A binder for this site on a bacterial putative thioesterase domain-containing protein had to reconcile two kinds of chemistry. The surface combined small nonpolar side chains and loop backbone with charged and polar groups. Covering the nonpolar parts would displace water, but any polar group buried along the way would need a new hydrogen-bonding partner. None of the binders described here was made or tested, and all structures and binding effects are predictions.

Target: MKGQSLNEQAVQQYLYDHIPLSRAMQVEVSSVQPDEVILSAPLAPNINHQKTVFGGSASAVAILAAWSLLHVRLDAAGIKSQLVIQSNTMQYELPISGTFTARATIAEPAAWQRFVRTFERRGRARISVTSVLEYEGRQAGCLQGEFVALAPVAN

Starting minibinder, 63 residues: SDISMERLMKQFKKYLDEIRKNPELFEKYARFFLSLVPEEKYEEYYKKLKEAYEKFLEEKKKQ

This is the structural model for those sequences.
């Protein structure tokens, strides 16, 4: 029954199966909610020489959270698409030295409706997603990702 | 155009067996599907999702 569940374990398995780096980073899906996805990741596989989280891993987990939010919403809506990140801005605000989270949200509810309407009419659409990194109850970073949904390419 | 009730119902029905096995998932999944449509349609669509689930349960009793 893979790919037909909105629960956290099923989404986590989907990431591992289709994005092997997510398994290497030991990403876990902590929460799947209508307007929010939270991922977590531990320090050890993501450590740098300073014993903090490697910035590349931090941004990757933030991107995965944002991607996952859009993926689960598109899948639930029955919208077939190629979903890719086009650009992002990442702010690294505090060092992370343990398990951290990335919380992805769409700031404006109307943005989702416009995104769907545009994709249905034009075969491609853009949407912005915010992903906030937290460590020990404080914001450690913030990513703003610009994603594009494209009409699927036949295999 | 907005996601129609017909389209949303087709997708929701794919989850009914999972919800039957764990009934508390109905509210979580209903909220998820309703979040995909404009707020003015929430009451109407929620009622239809609930009716579809109740009909599904009825049909499963006959099997």
């Amino acid at each position: 029954m893979k790919g037909q569940s909105l629960n956290e374990q099923a989404v986590q398995q989907y990431l591992y199966d289709h994005i092997p780096l997510s398994r290497a980073m030991q990403v876990e899906v902590s929460s799947v909610q209508p307007d929010e996805v939270i991922l977590s990741a531990p320090l050890a596989p993501n450590i740098n020489h300073q014993k903090t989280v490697f910035g590349g891993s931090a941004s990757a987990v933030a991107i995965l959270a944002a991607w996952s939010l859009l993926h689960v919403r598109l899948d639930a809506a029955g919208i077939k698409s190629q979903l890719v990140i086009q650009s992002n801005t990442m702010q690294y605000e505090l060092p992370i030295s343990g398990t951290f989270t990335a919380r992805a949200t769409i700031a404006e509810p109307a943005a989702w409706q416009r995104f769907v309407r545009t994709f249905e009419r034009r075969g491609r659409a853009r949407i912005s997603v915010t992903s906030v990194l937290e460590y020990e109850g404080r914001q450690a970073g913030c990513l703003q990702g610009e994603f594009v949904a494209l009409a699927p390419v036949a295999n | 155009s907005d996601i129609s009730m017909e389209r949303l119902m087709k997708q929701f029905k794919k989850y009914l067996d999972e919800i039957r096995k764990n009934p508390e998932l109905f509210e979580k999944y209903a909220r998820f599907f309703l979040s995909l449509v404009p707020e003015e349609k929430y009451e109407e669509y929620y009622k239809k999702l609930k009716e579809a689930y109740e009909k599904f349960l009825e049909e499963k009793k006959k099997q």

In the starting model, the binder's second helix laid Phe32 and Leu36 against the target helix carrying Arg73 and Ala76. Its first helix placed Gln11 by target Ala76 and Gly78, and Tyr15 along the target's N-terminal loop. Binder Asp2, Arg7 and Lys28 formed salt bridges with target Arg117, Glu120 and Glu8, respectively. A script chose the changes, and each variant was built on and compared with the current lead.

## Variant 1: Met9→Leu

Met9→Leu, in the binder's first helix, was computed to be favorable. Neither side chain made steady contact with the target. Elsewhere, binder Tyr29 gained a hydrogen bond to the backbone of target Asn7, and binder Ser35 packed against target Pro34. Leucine is less flexible than methionine and may have steadied the binder's fold, but the contacts offered no direct explanation. This variant became the current lead.

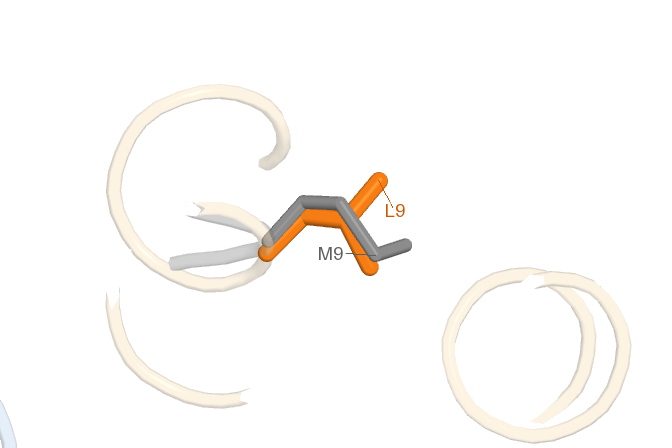
Met9→Leu, with the old side chain in gray and the new in orange; target residues, blue in these close-ups, are too distant to appear here. Dashes in these pictures mark polar contacts in a single prediction; the text follows the consensus of the predictions, so the two can differ.

## Variant 2: Asp2→Glu

Predicted affinity was lower with Asp2→Glu, near the binder's N-terminus. Aspartate had formed a salt bridge with target Arg117, whereas glutamate found no lasting partner. The Tyr29 hydrogen bond to target Asn7 also disappeared. Since the charge was unchanged, the extra methylene probably left the carboxylate poorly placed or too mobile. Asp2 was retained.

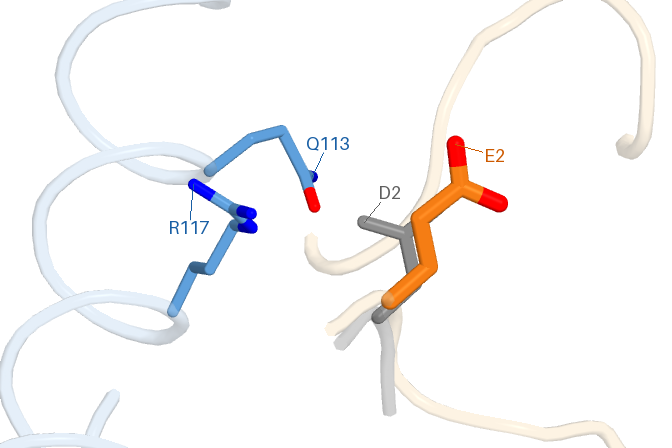
Asp2→Glu, with target Gln113 and Arg117.

## Variant 3: Glu18→Ile

Glu18→Ile, in the first helix, was computed to be unfavorable. Glutamate had rested against target Ser5 and hydrogen-bonded to it; isoleucine, which has no polar side-chain group, only grazed Ser5 and Asn7. The binder shifted, gaining some packing but losing the Asp2 and Arg7 salt bridges and the contact between its Ile3 and target Val116. The hydrogen bond may have helped hold the helix in register. The change was dropped.

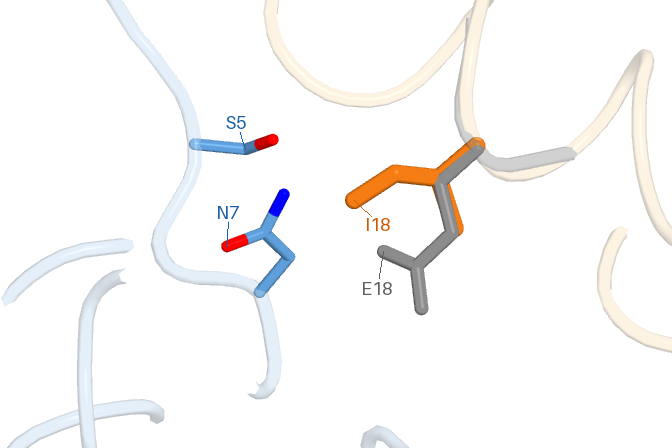
Glu18→Ile beside target Ser5 and Asn7, with the old binder laid onto the new pose.

## Variant 4: Arg7→Ile and Glu18→Gln

Together, Arg7→Ile and Glu18→Gln lowered predicted affinity. Arg7's salt bridge with target Glu120 gave way to a marginal contact with target Ala77. Gln18, though still polar, did not keep the hydrogen bond to target Ser5 and merely brushed Gly3. Binder Tyr15 picked up a hydrogen bond to Ser5, apparently without making up the difference. Either change could have been responsible, and neither was kept.

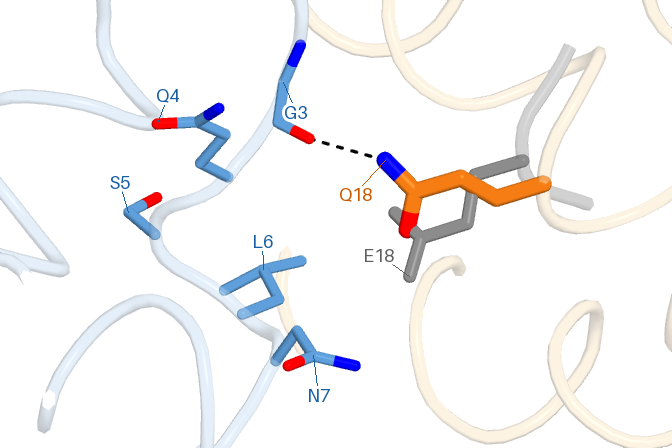
Glu18→Gln, with the target loop from Gly3 to Asn7.

## Variant 5: Gln11→Asn

Shortening the first-helix residue Gln11 by one methylene, Gln11→Asn, gave much lower predicted affinity. Glutamine had lain across target Ala76, Ala77 and Gly78. Asparagine hydrogen-bonded to the Ala77 backbone but lost that packing, and the backbone of binder Leu36 lost its hydrogen bond to target Trp112. Reaching across these small residues seemed to matter more than adding a polar contact. Gln11 stayed.

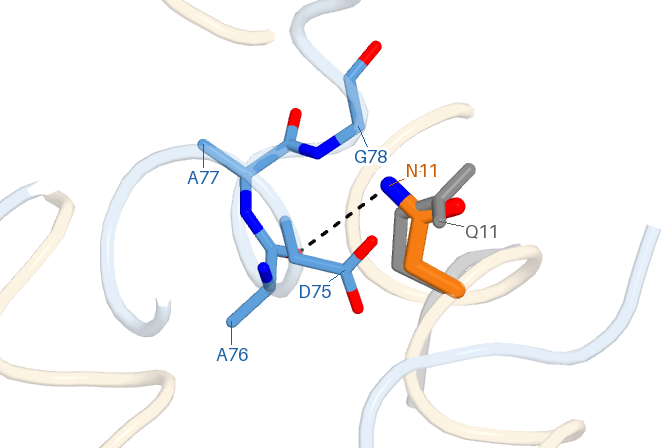
Gln11→Asn, with target Asp75, Ala76, Ala77 and Gly78.

## Variant 6: Leu36→Trp and Pro38→Tyr

The pair Leu36→Trp and Pro38→Tyr was computed to be strongly unfavorable, and the binder could no longer be placed reliably. Leu36, at the end of the second helix, had nestled among target Arg73, Ala76, Ala77 and Trp112, with its backbone hydrogen-bonded to Trp112 and Gln113. Pro38, in the following loop, had touched target Gln113. Two large rings may have crowded this region, although their effects could not be separated. Both were discarded.

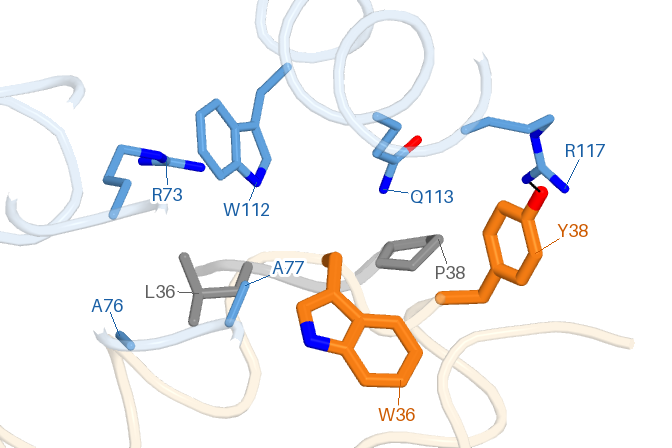
Leu36→Trp and Pro38→Tyr, near target Arg73, Ala76, Ala77, Trp112, Gln113 and Arg117.

## Variant 7: Glu18→Leu and Pro38→His

Predicted affinity fell sharply with Glu18→Leu and Pro38→His. Neither new residue held a contact, so the links to target Ser5 and Gln113 were gone. The binder moved and, as in variant 3, lost its salt bridges to target Arg117 and Glu120. That resemblance suggested a shared effect of making position 18 nonpolar, though the proline replacement could also have contributed. The current lead was unchanged.

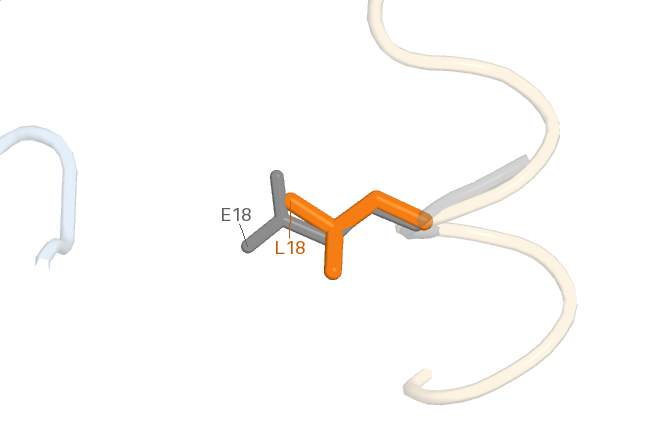
Glu18→Leu, with the old binder laid onto the new pose and no target residue near enough to draw.

## Variant 8: Leu36→Arg

On its own, Leu36→Arg was computed to be highly unfavorable. No dependable pose emerged, so there were no new contacts to interpret. Leucine had covered two target alanines and part of Trp112. Arginine would bring a long, charged side chain to that largely nonpolar patch, next to the like charge of target Arg73, which plausibly explained the result. Leucine remained.

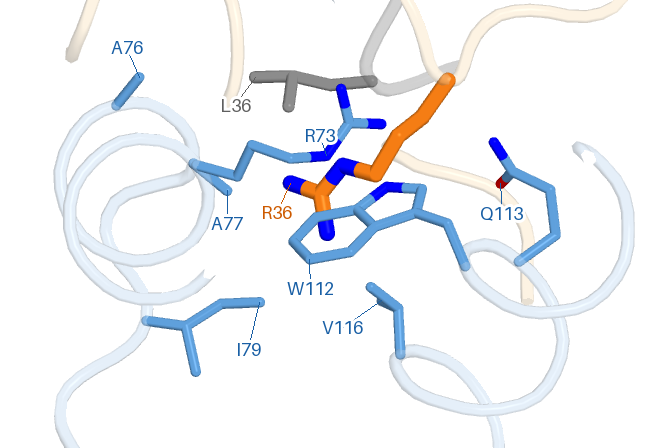
Leu36→Arg laid onto the earlier design's pose, among target residues including Arg73, Ala76, Ala77 and Trp112.

## Variant 9: Phe32→Tyr

Phe32→Tyr, in the second helix, raised predicted affinity. Phenylalanine had packed against target Leu6, Val32, Gln33, Pro34, Val72, Arg73 and Ala76. Tyrosine kept all of these except Val32 and added a hydrogen bond to the Arg73 backbone. Binder Phe33 also came against target Leu6, while Tyr29 lost its bond to target Asn7. The gain probably came from giving the hydroxyl a partner while preserving the ring's packing. Tyr32 joined Leu9 in the current lead.

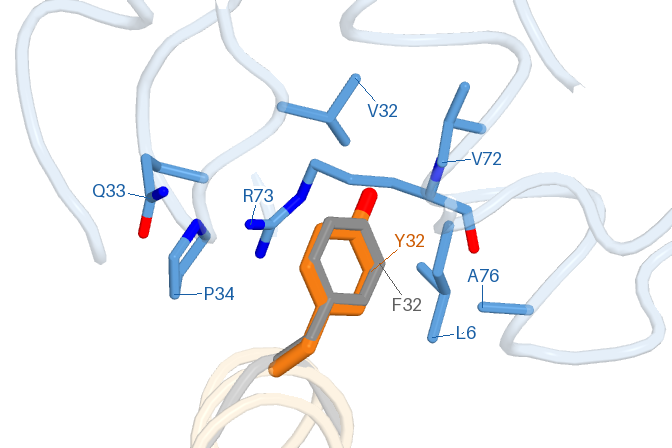
Phe32→Tyr, surrounded by target Leu6, Val32, Gln33, Pro34, Val72, Arg73 and Ala76.

## Variant 10: Tyr15→Thr and Leu36→Tyr

Combining Tyr15→Thr with Leu36→Tyr left predicted affinity far lower, and the model settled on no trustworthy arrangement. Tyr15 had leaned on target Gln4, which the shorter threonine might not reach. At position 36, a ring again replaced the compact leucine beside target Ala76 and Ala77. Poor fit there was plausible but was not tested separately. Neither change was carried forward.

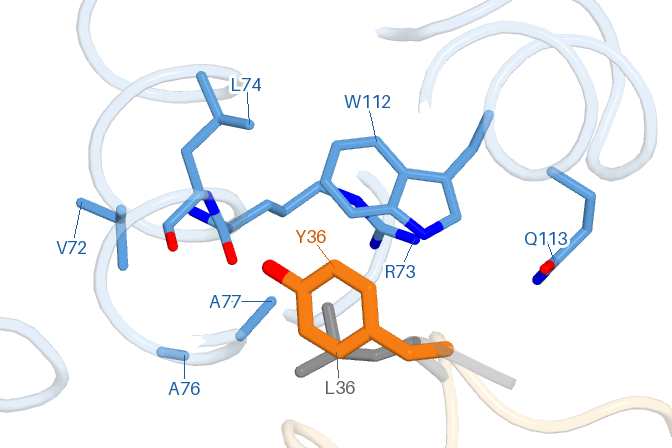
Leu36→Tyr laid onto the earlier design's pose, near target Arg73, Ala76, Ala77, Trp112 and Gln113.

## Variant 11: Arg7→Gln and Gln11→Arg

The exchange of Arg7→Gln and Gln11→Arg was computed to be very unfavorable, leaving the binder's position uncertain. Arg7 had paired with target Glu120 and hydrogen-bonded to the backbone of target Gly78, while Gln11 had covered Ala76 through Gly78. The swap preserved net charge but moved it one helical turn, perhaps both breaking the salt bridge and crowding the alanines. The current lead stood.

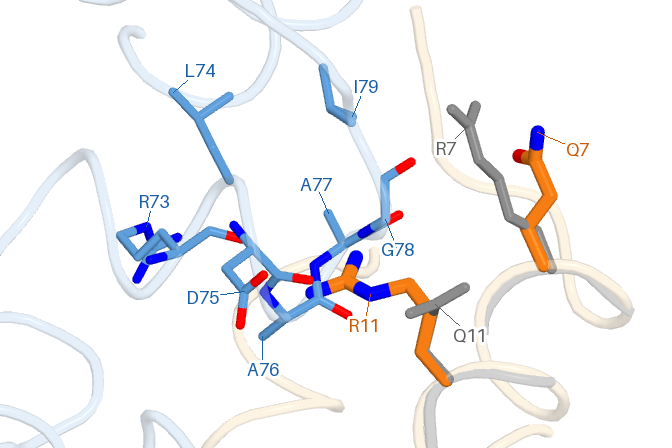
Gln11→Arg and Arg7→Gln laid onto the earlier design's pose, beside the target stretch from Arg73 to Ile79.

## Variant 12: Tyr15→His and Val37→Ile

With Tyr15→His and Val37→Ile, predicted affinity was higher. His15 packed against target Gly3, where tyrosine had met Gln4. Ile37, in the loop after the second helix, only skimmed target Gln113, as valine had. Binder Arg7 and Lys28 gained hydrogen bonds to the backbones of target Ala77 and Leu6, respectively, while Phe33 lost contact with Leu6. A slightly different seating may have helped, but neither change could be credited alone. Both entered the current lead.

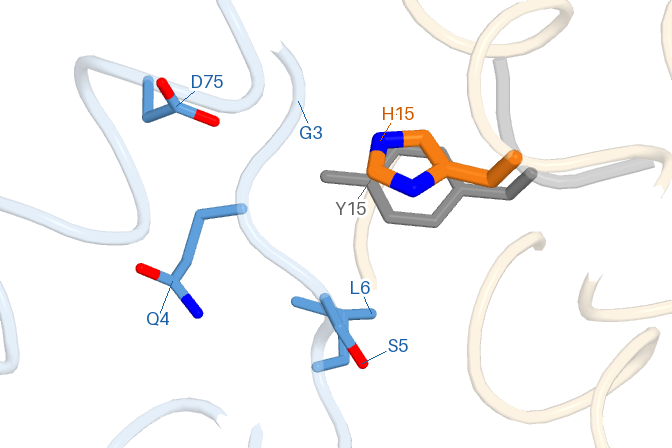
Tyr15→His, with target Gly3, Gln4, Ser5, Leu6 and Asp75.

## Variant 13: Leu36→Gln

Leu36→Gln brought a large drop in predicted affinity and yielded no credible pose. Glutamine is uncharged and close to leucine in size, so bulk and charge were unlikely to be the whole story at this position. Its amide was probably a poor substitute for hydrocarbon against target Ala76, Ala77 and Trp112. The change was rejected.

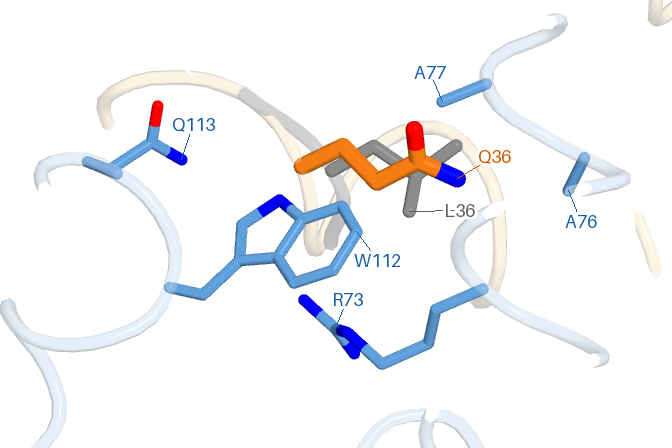
Leu36→Gln laid onto the earlier design's pose, with target Arg73, Ala76, Ala77, Trp112 and Gln113.

## Variant 14: Gln11→Val and Leu36→Val

Gln11→Val with Leu36→Val was computed to be markedly unfavorable, and the complex was not modelled with confidence. Both original residues had packed on target Ala76 and Ala77. Valine is nonpolar, but it is shorter than either and less suited to a helix. It may have left gaps at one or both positions, and neither change was adopted.

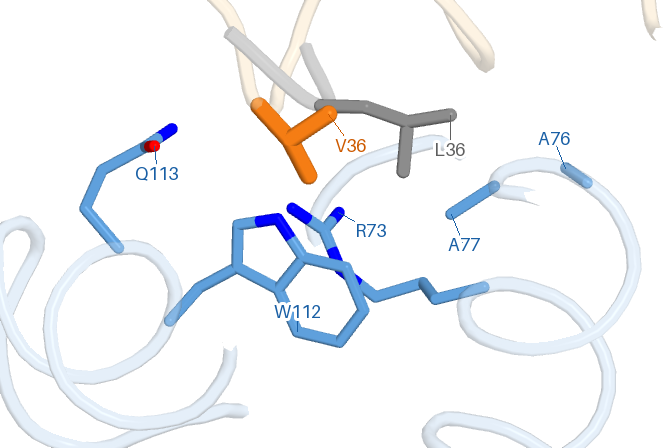
Leu36→Val laid onto the earlier design's pose, with target Arg73, Ala76, Ala77, Trp112 and Gln113.

## Variant 15: Asp2→Thr

Predicted affinity was much lower after Asp2→Thr, with no well-defined placement of the binder. Threonine lacks the charge needed for the salt bridge with target Arg117. Taken with variant 2, this suggested that both the charge and the short reach of aspartate mattered, although one lost contact did not fully explain so large an effect. Asp2 was kept.

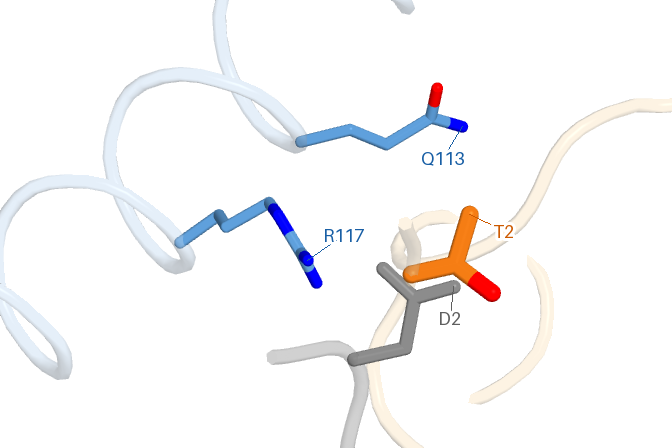
Asp2→Thr, with target Gln113 and Arg117.

## Variant 16: Tyr32→Val and Ile37→Met

The combination of Tyr32→Val and Ile37→Met was computed to be strongly unfavorable and gave no reliable pose. Valine could neither span the tyrosine's contacts, from target Leu6 to Ala76, nor reproduce its hydrogen bond to the Arg73 backbone. Ile37 had hardly met the target, making position 32 the likelier cause, though it was not isolated. Both changes were set aside.

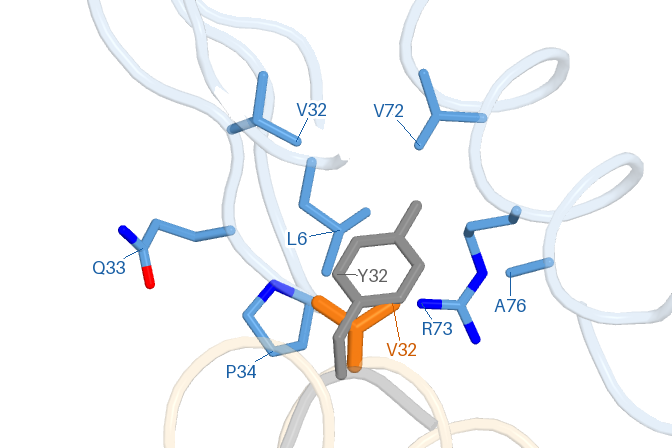
Tyr32→Val laid onto the earlier design's pose, among target Leu6, Val32, Gln33, Pro34, Val72, Arg73 and Ala76.

## The final design

Variant 12 was the best overall, carrying Met9→Leu, Tyr15→His, Phe32→Tyr and Val37→Ile. Its interface was modelled with confidence, and its predicted affinity was much higher than that of the starting design.

Final sequence: SDISMERLLKQFKKHLDEIRKNPELFEKYARYFLSLIPEEKYEEYYKKLKEAYEKFLEEKKKQ

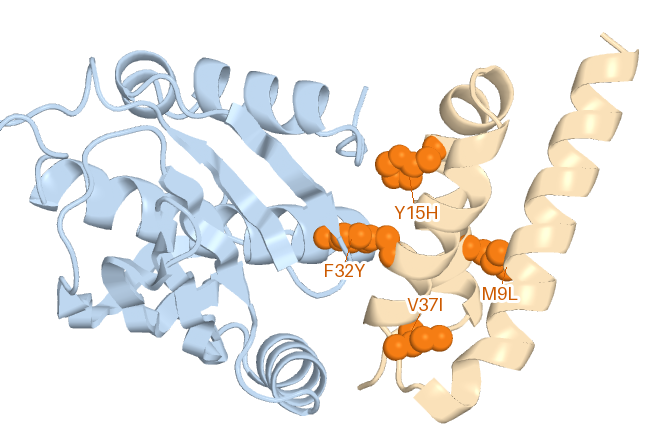
The final complex, with the target in pale blue, the binder in pale orange and the side chains that differ from the start as orange spheres.

## What the target wanted

The predictions favored an interface built on binder positions 32, 36 and 11, all of which met target Ala76. Position 32 suited an aromatic ring, preferably tyrosine with its hydrogen bond to the target Arg73 backbone. Position 36 suited the compact hydrocarbon of leucine: arginine and glutamine each fared badly alone, while tryptophan, tyrosine and valine did so alongside other changes. Position 11 favored glutamine, long enough to lie across target Ala76 through Gly78.

Around this center, the models favored binder Asp2 against target Arg117 and Glu18 against target Ser5. Binder Arg7 against target Glu120 also appeared worth keeping, although it was never changed alone. Leu9 helped without touching the target, and His15 and Ile37 were supported only as a pair. The predictions argued against polar or bulky replacements at position 36, shorter side chains at 11 and 32, and nonpolar ones at 18. Even keeping the same functional group, as in Asp2→Glu and Gln11→Asn, was computed to be unfavorable when its reach changed.